The binder, a nanobody, covered a face of the MPN domain-containing protein where a helix, neighbouring strands and several loops present a mixture of greasy and charged side chains.

Target sequence: MIALEEGHIDEIRQHGERDYPFECCGLMLGRFDGGRKNVVETYPISNAREEAAKRNRFLIRPEELMRGEKRAREQGLDVVGFYHSHPDDRAVPSQYDLEHAWPTYSYIVIAVEKGHAADLRSWQMESDRSRFNEEEITGGLLTPERNNHASHHHHTHAFATVRRRRI

Starting nanobody: QVQLQESGGGLVEAGGSLRLSCLGSGLTGGNYIMGWFRQAPGKEREFVASIMSFFGGTNYADSVKGRFTISRDNAKNTVYLQMSSLKPEDTAVYYCAGTEILRPPVWGQGTQVTVSS

Modelled complex:
Amino acid sequence: MIALEEGHIDEIRQHGERDYPFECCGLMLGRFDGGRKNVVETYPISNAREEAAKRNRFLIRPEELMRGEKRAREQGLDVVGFYHSHPDDRAVPSQYDLEHAWPTYSYIVIAVEKGHAADLRSWQMESDRSRFNEEEITGGLLTPERNNHASHHHHTHAFATVRRRRI
Amino acid sequence: QVQLQESGGGLVEAGGSLRLSCLGSGLTGGNYIMGWFRQAPGKEREFVASIMSFFGGTNYADSVKGRFTISRDNAKNTVYLQMSSLKPEDTAVYYCAGTEILRPPVWGQGTQVTVSS
Repeated sequence: MIALEEGHIDEIRQHGERDYPFECCGLMLGRFDGGRKNVVETYPISNAREEAAKRNRFLIRPEELMRGEKRAREQGLDVVGFYHSHPDDRAVPSQYDLEHAWPTYSYIVIAVEKGHAADLRSWQMESDRSRFNEEEITGGLLTPERNNHASHHHHTHAFATVRRRRI
Repeated sequence: QVQLQESGGGLVEAGGSLRLSCLGSGLTGGNYIMGWFRQAPGKEREFVASIMSFFGGTNYADSVKGRFTISRDNAKNTVYLQMSSLKPEDTAVYYCAGTEILRPPVWGQGTQVTVSS
């Protein structure tokens, strides 16, 4: 389970839209709390344009990971996961994602359909690395008993966000 | 060419300790995540612990948390798993694994750990 504030979701969505039609990527910095991850900060990483031109690959270079880890350490945080976008494809990990993932980290995939952020899902690798399972996204560290919900909108982006808030 | 070699397995009584080592050759400047998996007879392989490459962020399976410590010596290209308070259910073949960017994980051959009751 990963705790992700609405502002973090919005940052990831905006990054995916800005980089469309290429994959965006970045880190999630936060704290592990047992099997849970509490995200404090998103850390966007620029894809090299040549790698991003492939449309279905993201790449985190060693120096970019090092900078992100350093940022996390300076803030008393850990790297708890990664995010990337799927331009014109579903918010589901690819075979490539499966081959490069590790258990424990969260892998957020956001679909960006015709330049507009759509479905956003979180995934966690099985302990045997055989497959991803969808991971529940919650709205923050202290989940309030919110009877009020975010606006009811017809856009798919609102659907993903509202579900995490109301039930 | 990346190669991983585990050592340090053996037979130990419950409550005892072992230290596993994983020597990586060919892992220069590019290691991002290294760690340990284990497989008991008749069970699926499971994650044990991992360590991120530059500043040593660590993760543990719940079943070993507080008992096992992963550490890294970059000068020796070696990852360690210090196992304490061992239980019979820790009996397994322990595999070292490492992932470089743009490559599938590389696996070691495994080292047997047997915890007697």

All structures and binding changes described here were computational predictions, not observations. Numbering runs sequentially along each chain, without an antibody scheme, and residues are the binder's unless assigned to the target.

## Trial 1: CDR1 and CDR2

Gly35→Ser/Gly56→Ala brought a large predicted loss against the starting design. The glycines had only grazed target Trp102 and Glu69, respectively. The variant could not be placed reliably, so any lack of room for side chains remained conjecture.

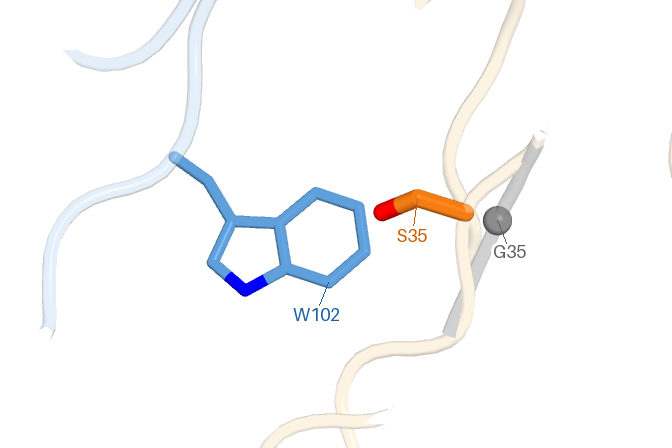
Gly35→Ser overlaid on the earlier pose near target Trp102, with the old side chain gray, the new orange and target residues blue. In every panel, a dashed line is a polar contact in that particular model; a bond that most other predictions lack is treated as absent in the text.

## Trial 2: CDR1 and CDR3

Ile33→Trp/Met34→Ile/Ile101→Val scored far below the starting design. Ile33 had rested against target Trp102 and Tyr105, and Ile101 against target Ile60, while Met34 was marginal. Tryptophan adds bulk and valine shortens reach, but no dependable pose showed whether either mattered.

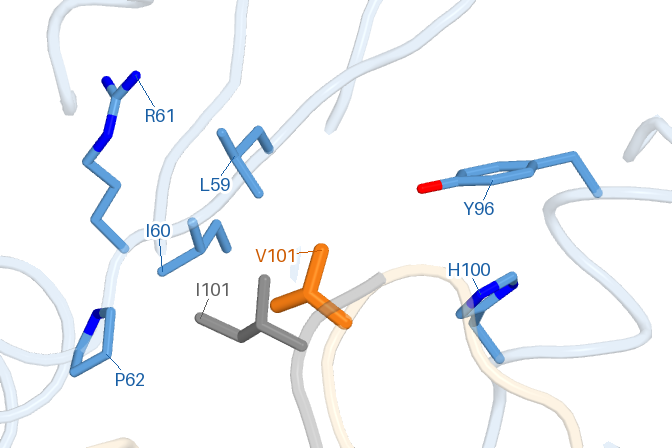
Ile101→Val overlaid on the earlier pose near target Leu59, Ile60 and Pro62.

## Trial 3: CDR3

Ile101→Phe/Leu102→Lys was strongly favored by the calculation and became the running best. Phe101 kept the contact with target Ile60 and added target Leu59, which Lys102, unlike the leucine, only brushed. The broader ring plausibly covered this hydrophobic patch better, although neither mutation was tested alone.

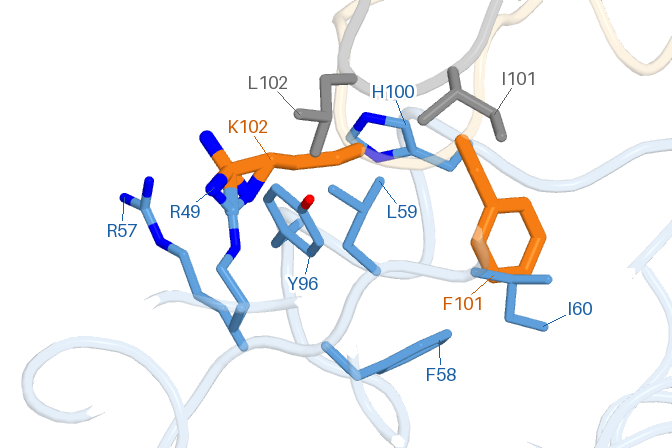
Ile101→Phe/Leu102→Lys beside target Arg49, Leu59 and Ile60.

## Trial 4: CDR2 and CDR3

With Met52→Arg/Phe101→Leu, predicted affinity was far lower than for the running best. Met52 had lain against target Glu69, Val79, Phe82 and Tyr105, and Phe101 against target Leu59 and Ile60. No trustworthy pose emerged to separate the added charge from the lost ring.

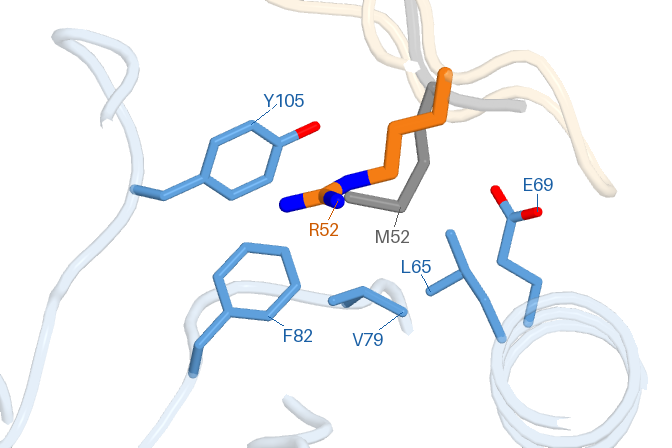
Met52→Arg overlaid on the earlier pose near target Glu69, Val79 and Tyr105.

## Trial 5: CDR1 and CDR3

Tyr32→Ile/Thr99→Met was much less likely to bind, by the model. Ile32 retained target Leu65 but gave up target Arg61, Pro62 and a hydrogen bond to the target's Ile60 backbone. Met99 packed much as threonine had, without its hydrogen bond to target Trp102. Hydrophobic contact alone seemed a poor replacement for these hydroxyls.

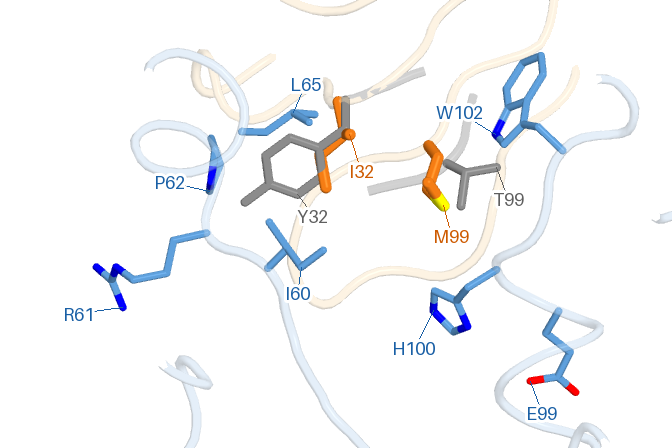
Tyr32→Ile/Thr99→Met with target Ile60, Leu65 and Trp102.

## Trial 6: CDR3

Thr99→Asn/Lys102→Phe/Pro105→Leu produced a large predicted gain, and all were carried forward. Asn99 preserved the hydrogen bond to target Trp102 and added another to the target's His100 backbone. Phe102, replacing a scarcely engaged lysine, met target Phe58 and His100 and made a backbone hydrogen bond with target Tyr96.

Leu105 packed against target His100, Trp102 and Arg129 and bonded backbone to backbone with target Glu99. Proline lacks an amide hydrogen, so its replacement may have enabled that bond.

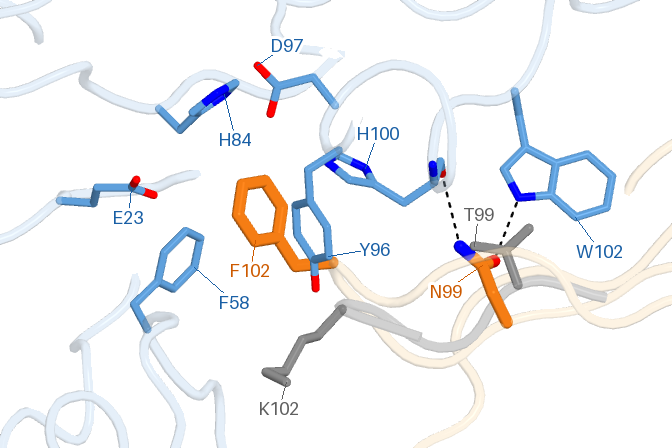
Thr99→Asn/Lys102→Phe among target Phe58, Tyr96, His100 and Trp102.

## Trial 7: all three CDRs

Ile33→Leu/Met52→Arg/Arg103→Ser scored above the running best and replaced it. Leu33 kept isoleucine's partners, and position 103 remained peripheral. Arg52 retained much of methionine's packing while adding salt bridges to target Glu69 and Asp78 and a hydrogen bond to target Tyr105. Tyr32 also gained a hydrogen bond to target Glu69.

Arginine's long stem and charged tip appeared to suit this partly greasy, partly acidic site. The loss in trial 4 therefore probably reflected Leu101 or the different surrounding sequence.

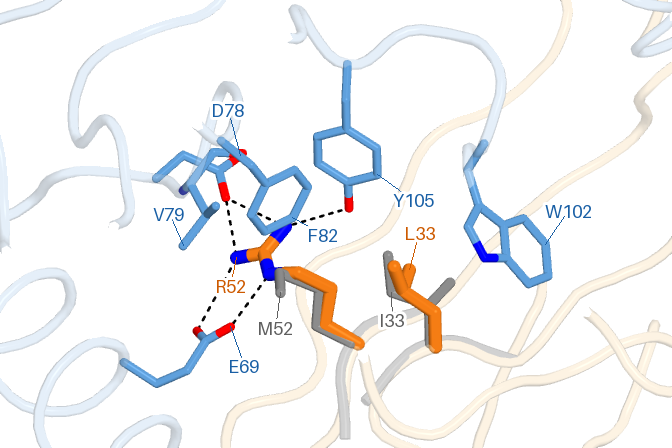
Ile33→Leu/Met52→Arg with target Glu69, Asp78, Trp102 and Tyr105.

## Trial 8: all three CDRs

The calculation strongly disfavored Tyr32→Phe/Asn59→Asp/Glu100→Leu. Lacking the hydroxyl, position 32 kept target Leu65 and Phe82 but lost its hydrogen bond to target Glu69. Asp59 bonded to target Thr104 instead of target Tyr105. Leu100 reached target Leu65, where glutamate had made no lasting contact, but this apparently could not compensate.

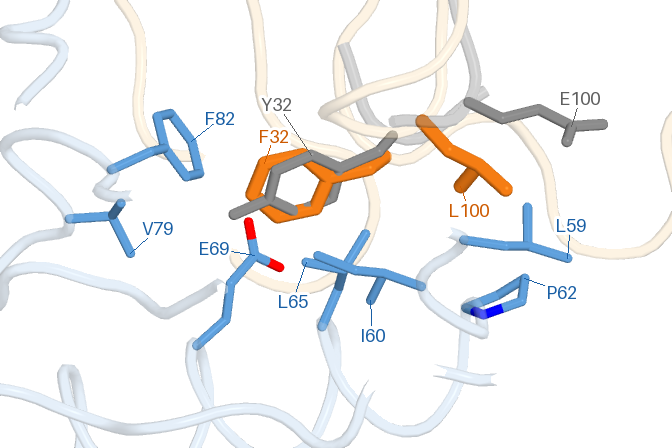
Tyr32→Phe/Glu100→Leu near target Leu65, Glu69 and Phe82.

## Trial 9: CDR3

Phe102→Ile/Pro104→Tyr/Leu105→Val led to a large predicted loss. Ile102 traded target His84, His100 and Tyr96 for target Ile60 and Phe82. Tyr104 lost proline's packing against target Tyr96 and Glu99, and Val105 lost the backbone bond to target Glu99. Asn99's bond to target Trp102 also disappeared, suggesting that the loop had shifted.

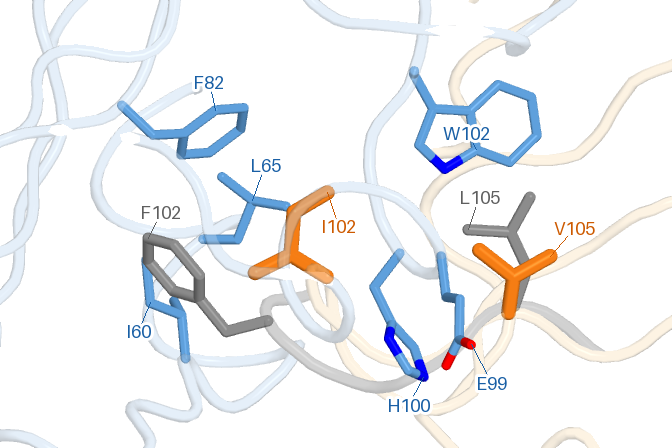
Phe102→Ile/Leu105→Val near target Ile60, Phe82 and His100, with the old binder overlaid on the new pose.

## Trial 10: CDR1 and CDR3

Tyr32→Asn/Gly35→Ser/Ser103→Pro scored far below the running best, with no credible pose. Asparagine is probably too short to span target Leu65, Glu69 and Phe82 as tyrosine did, whereas the other positions had made only glancing contact. Ser35, shared with trial 1, was again suspect but unproven.

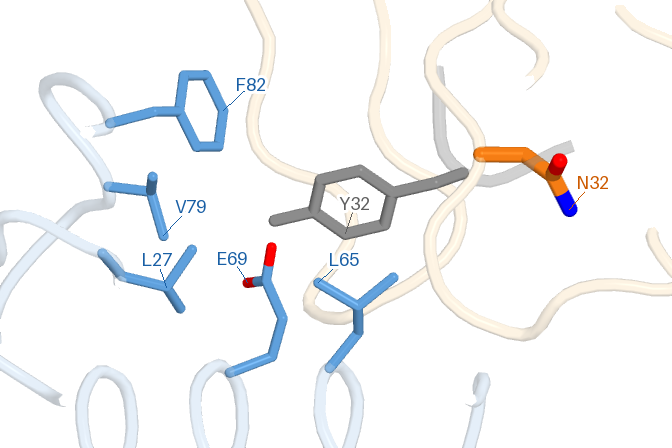
Tyr32→Asn overlaid on the earlier pose near target Leu65, Glu69 and Phe82.

## Trial 11: CDR1

Predicted affinity was lower with Gly29→Ile/Leu33→Tyr. Ile29 found no stable partner. Tyr33 kept leucine's contacts, reached target Phe82 and hydrogen-bonded to target Glu69, but Tyr32 lost target Leu65 and Glu69. The new ring may simply have displaced its neighbour.

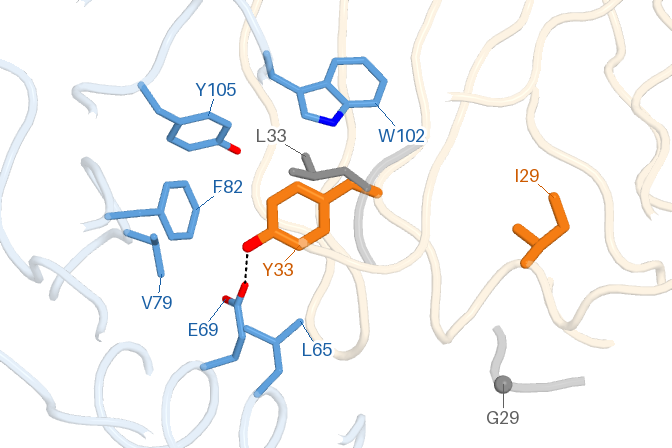
Gly29→Ile/Leu33→Tyr with target Glu69, Phe82, Trp102 and Tyr105.

## Trial 12: CDR2 and CDR3

Asn59→Val/Leu105→Tyr made binding much less likely, by the model. Tyr105 kept leucine's interactions and added hydrogen bonds to target Ala101, Trp102 and Arg129. Val59, however, could not hydrogen-bond to target Tyr105, and framework Phe47 lost target Thr104. The contacts did not readily explain so large a decline.

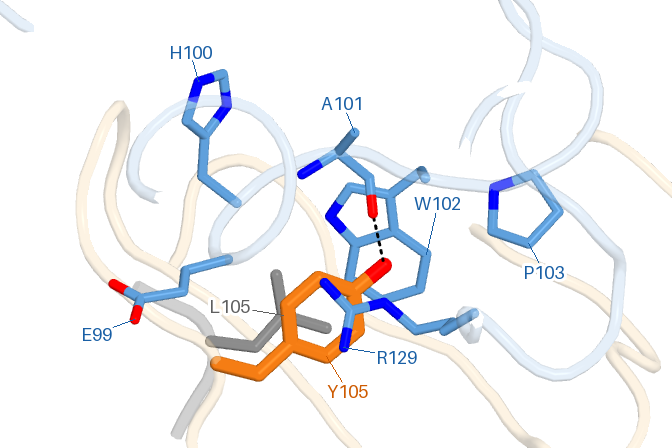
Leu105→Tyr beside target Glu99, Ala101, Trp102 and Arg129.

## Trial 13: CDR3

Gly98→Asp/Phe102→Tyr/Leu105→Phe was heavily disfavored by the calculation. Position 98 still only skimmed target Trp102. Tyr102 lost target His84, and its backbone hydrogen bond moved from target Tyr96 to His100. Phe105 lost the backbone bond to target Glu99, so the bulkier residues may have unseated the loop.

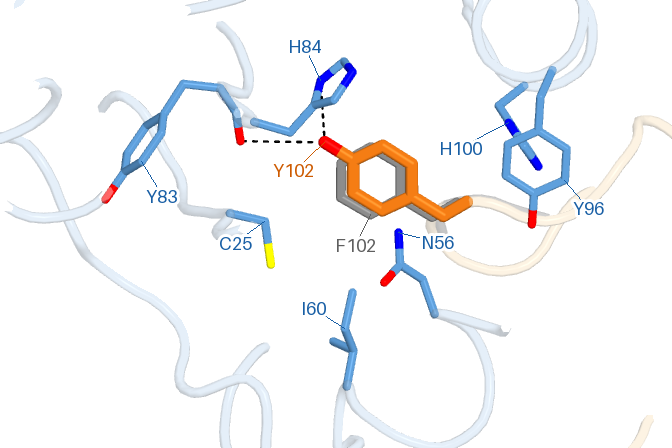
Phe102→Tyr near target His84, Tyr96 and His100.

## Trial 14: CDR1 and CDR3

A large predicted loss followed Tyr32→Trp/Phe101→Ser. Trp32 held no persistent contact. Ser101 exchanged packing against target Ile60, Leu65 and Phe82 for a hydrogen bond to the target's Ile60 backbone and contact with target Pro62. Arg52 also lost its salt bridge to target Asp78, suggesting that the disturbance spread.

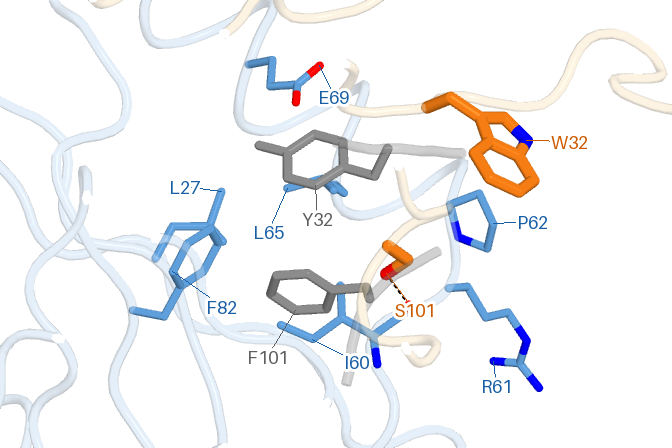
Tyr32→Trp/Phe101→Ser among target Ile60, Pro62, Leu65 and Phe82.

## Trial 15: CDR2 and CDR3

Asn59→Leu/Phe101→Asn/Phe102→Ser scored below the running best. Leu59 touched target Tyr105 without hydrogen bonding, and Asn101 lost target Ile60. Ser102 kept the backbone bond to target Tyr96 but left target His84 and His100 for target Phe58 and Leu59. The small polar residues probably covered less surface than the rings.

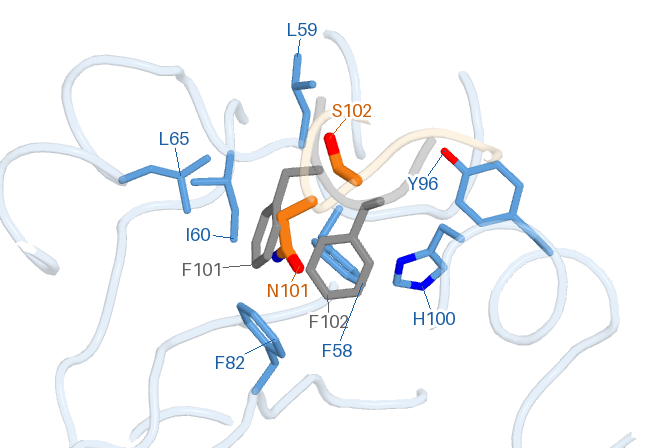
Phe101→Asn/Phe102→Ser with target Phe58, Ile60, Phe82 and His100.

## What the target favored

The best design came from trial 7, incorporated the mutations retained from trials 3 and 6, and scored far above the start with a confidently predicted interface.

Final nanobody: QVQLQESGGGLVEAGGSLRLSCLGSGLTGGNYLMGWFRQAPGKEREFVASIRSFFGGTNYADSVKGRFTISRDNAKNTVYLQMSSLKPEDTAVYYCAGNEFFSPLVWGQGTQVTVSS

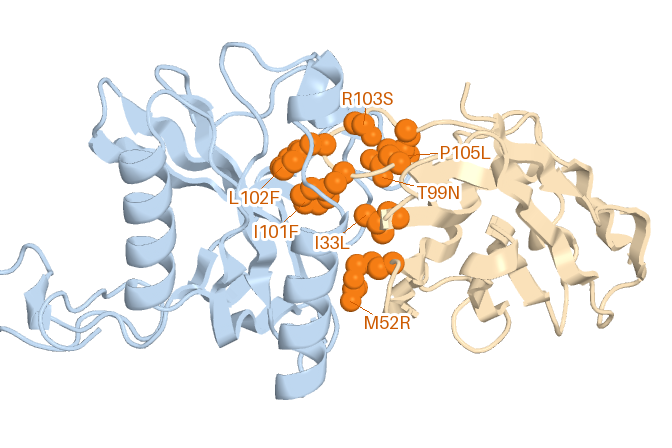
The final complex, with the target pale blue, the binder pale orange and side chains differing from the start as orange spheres.

Because mutations came in groups, individual preferences remained inferences. In CDR3, the predictions favored phenylalanine at 101 against target Ile60, Leu65 and Phe82, and at 102 against target His84 and His100. They also favored a small hydrogen-bonding residue at 99, and Pro104 and Leu105 alongside target Glu99.

Target Glu69 was best matched by Tyr32 and Arg52, the latter also reaching target Asp78, and target Tyr105 by a neutral amide at 59. Target Trp102 was covered by an aliphatic residue at 33 and the unchanged Phe37 and Ser50, while Phe47 bonded to target Ser127 and Phe54 and Phe55 lay along the helix.

The calculation disfavored variants that replaced Tyr32, Gly35 or Asn59, shrank Phe101 or Phe102, or put aromatic rings at 33 or 105, even when these made new contacts.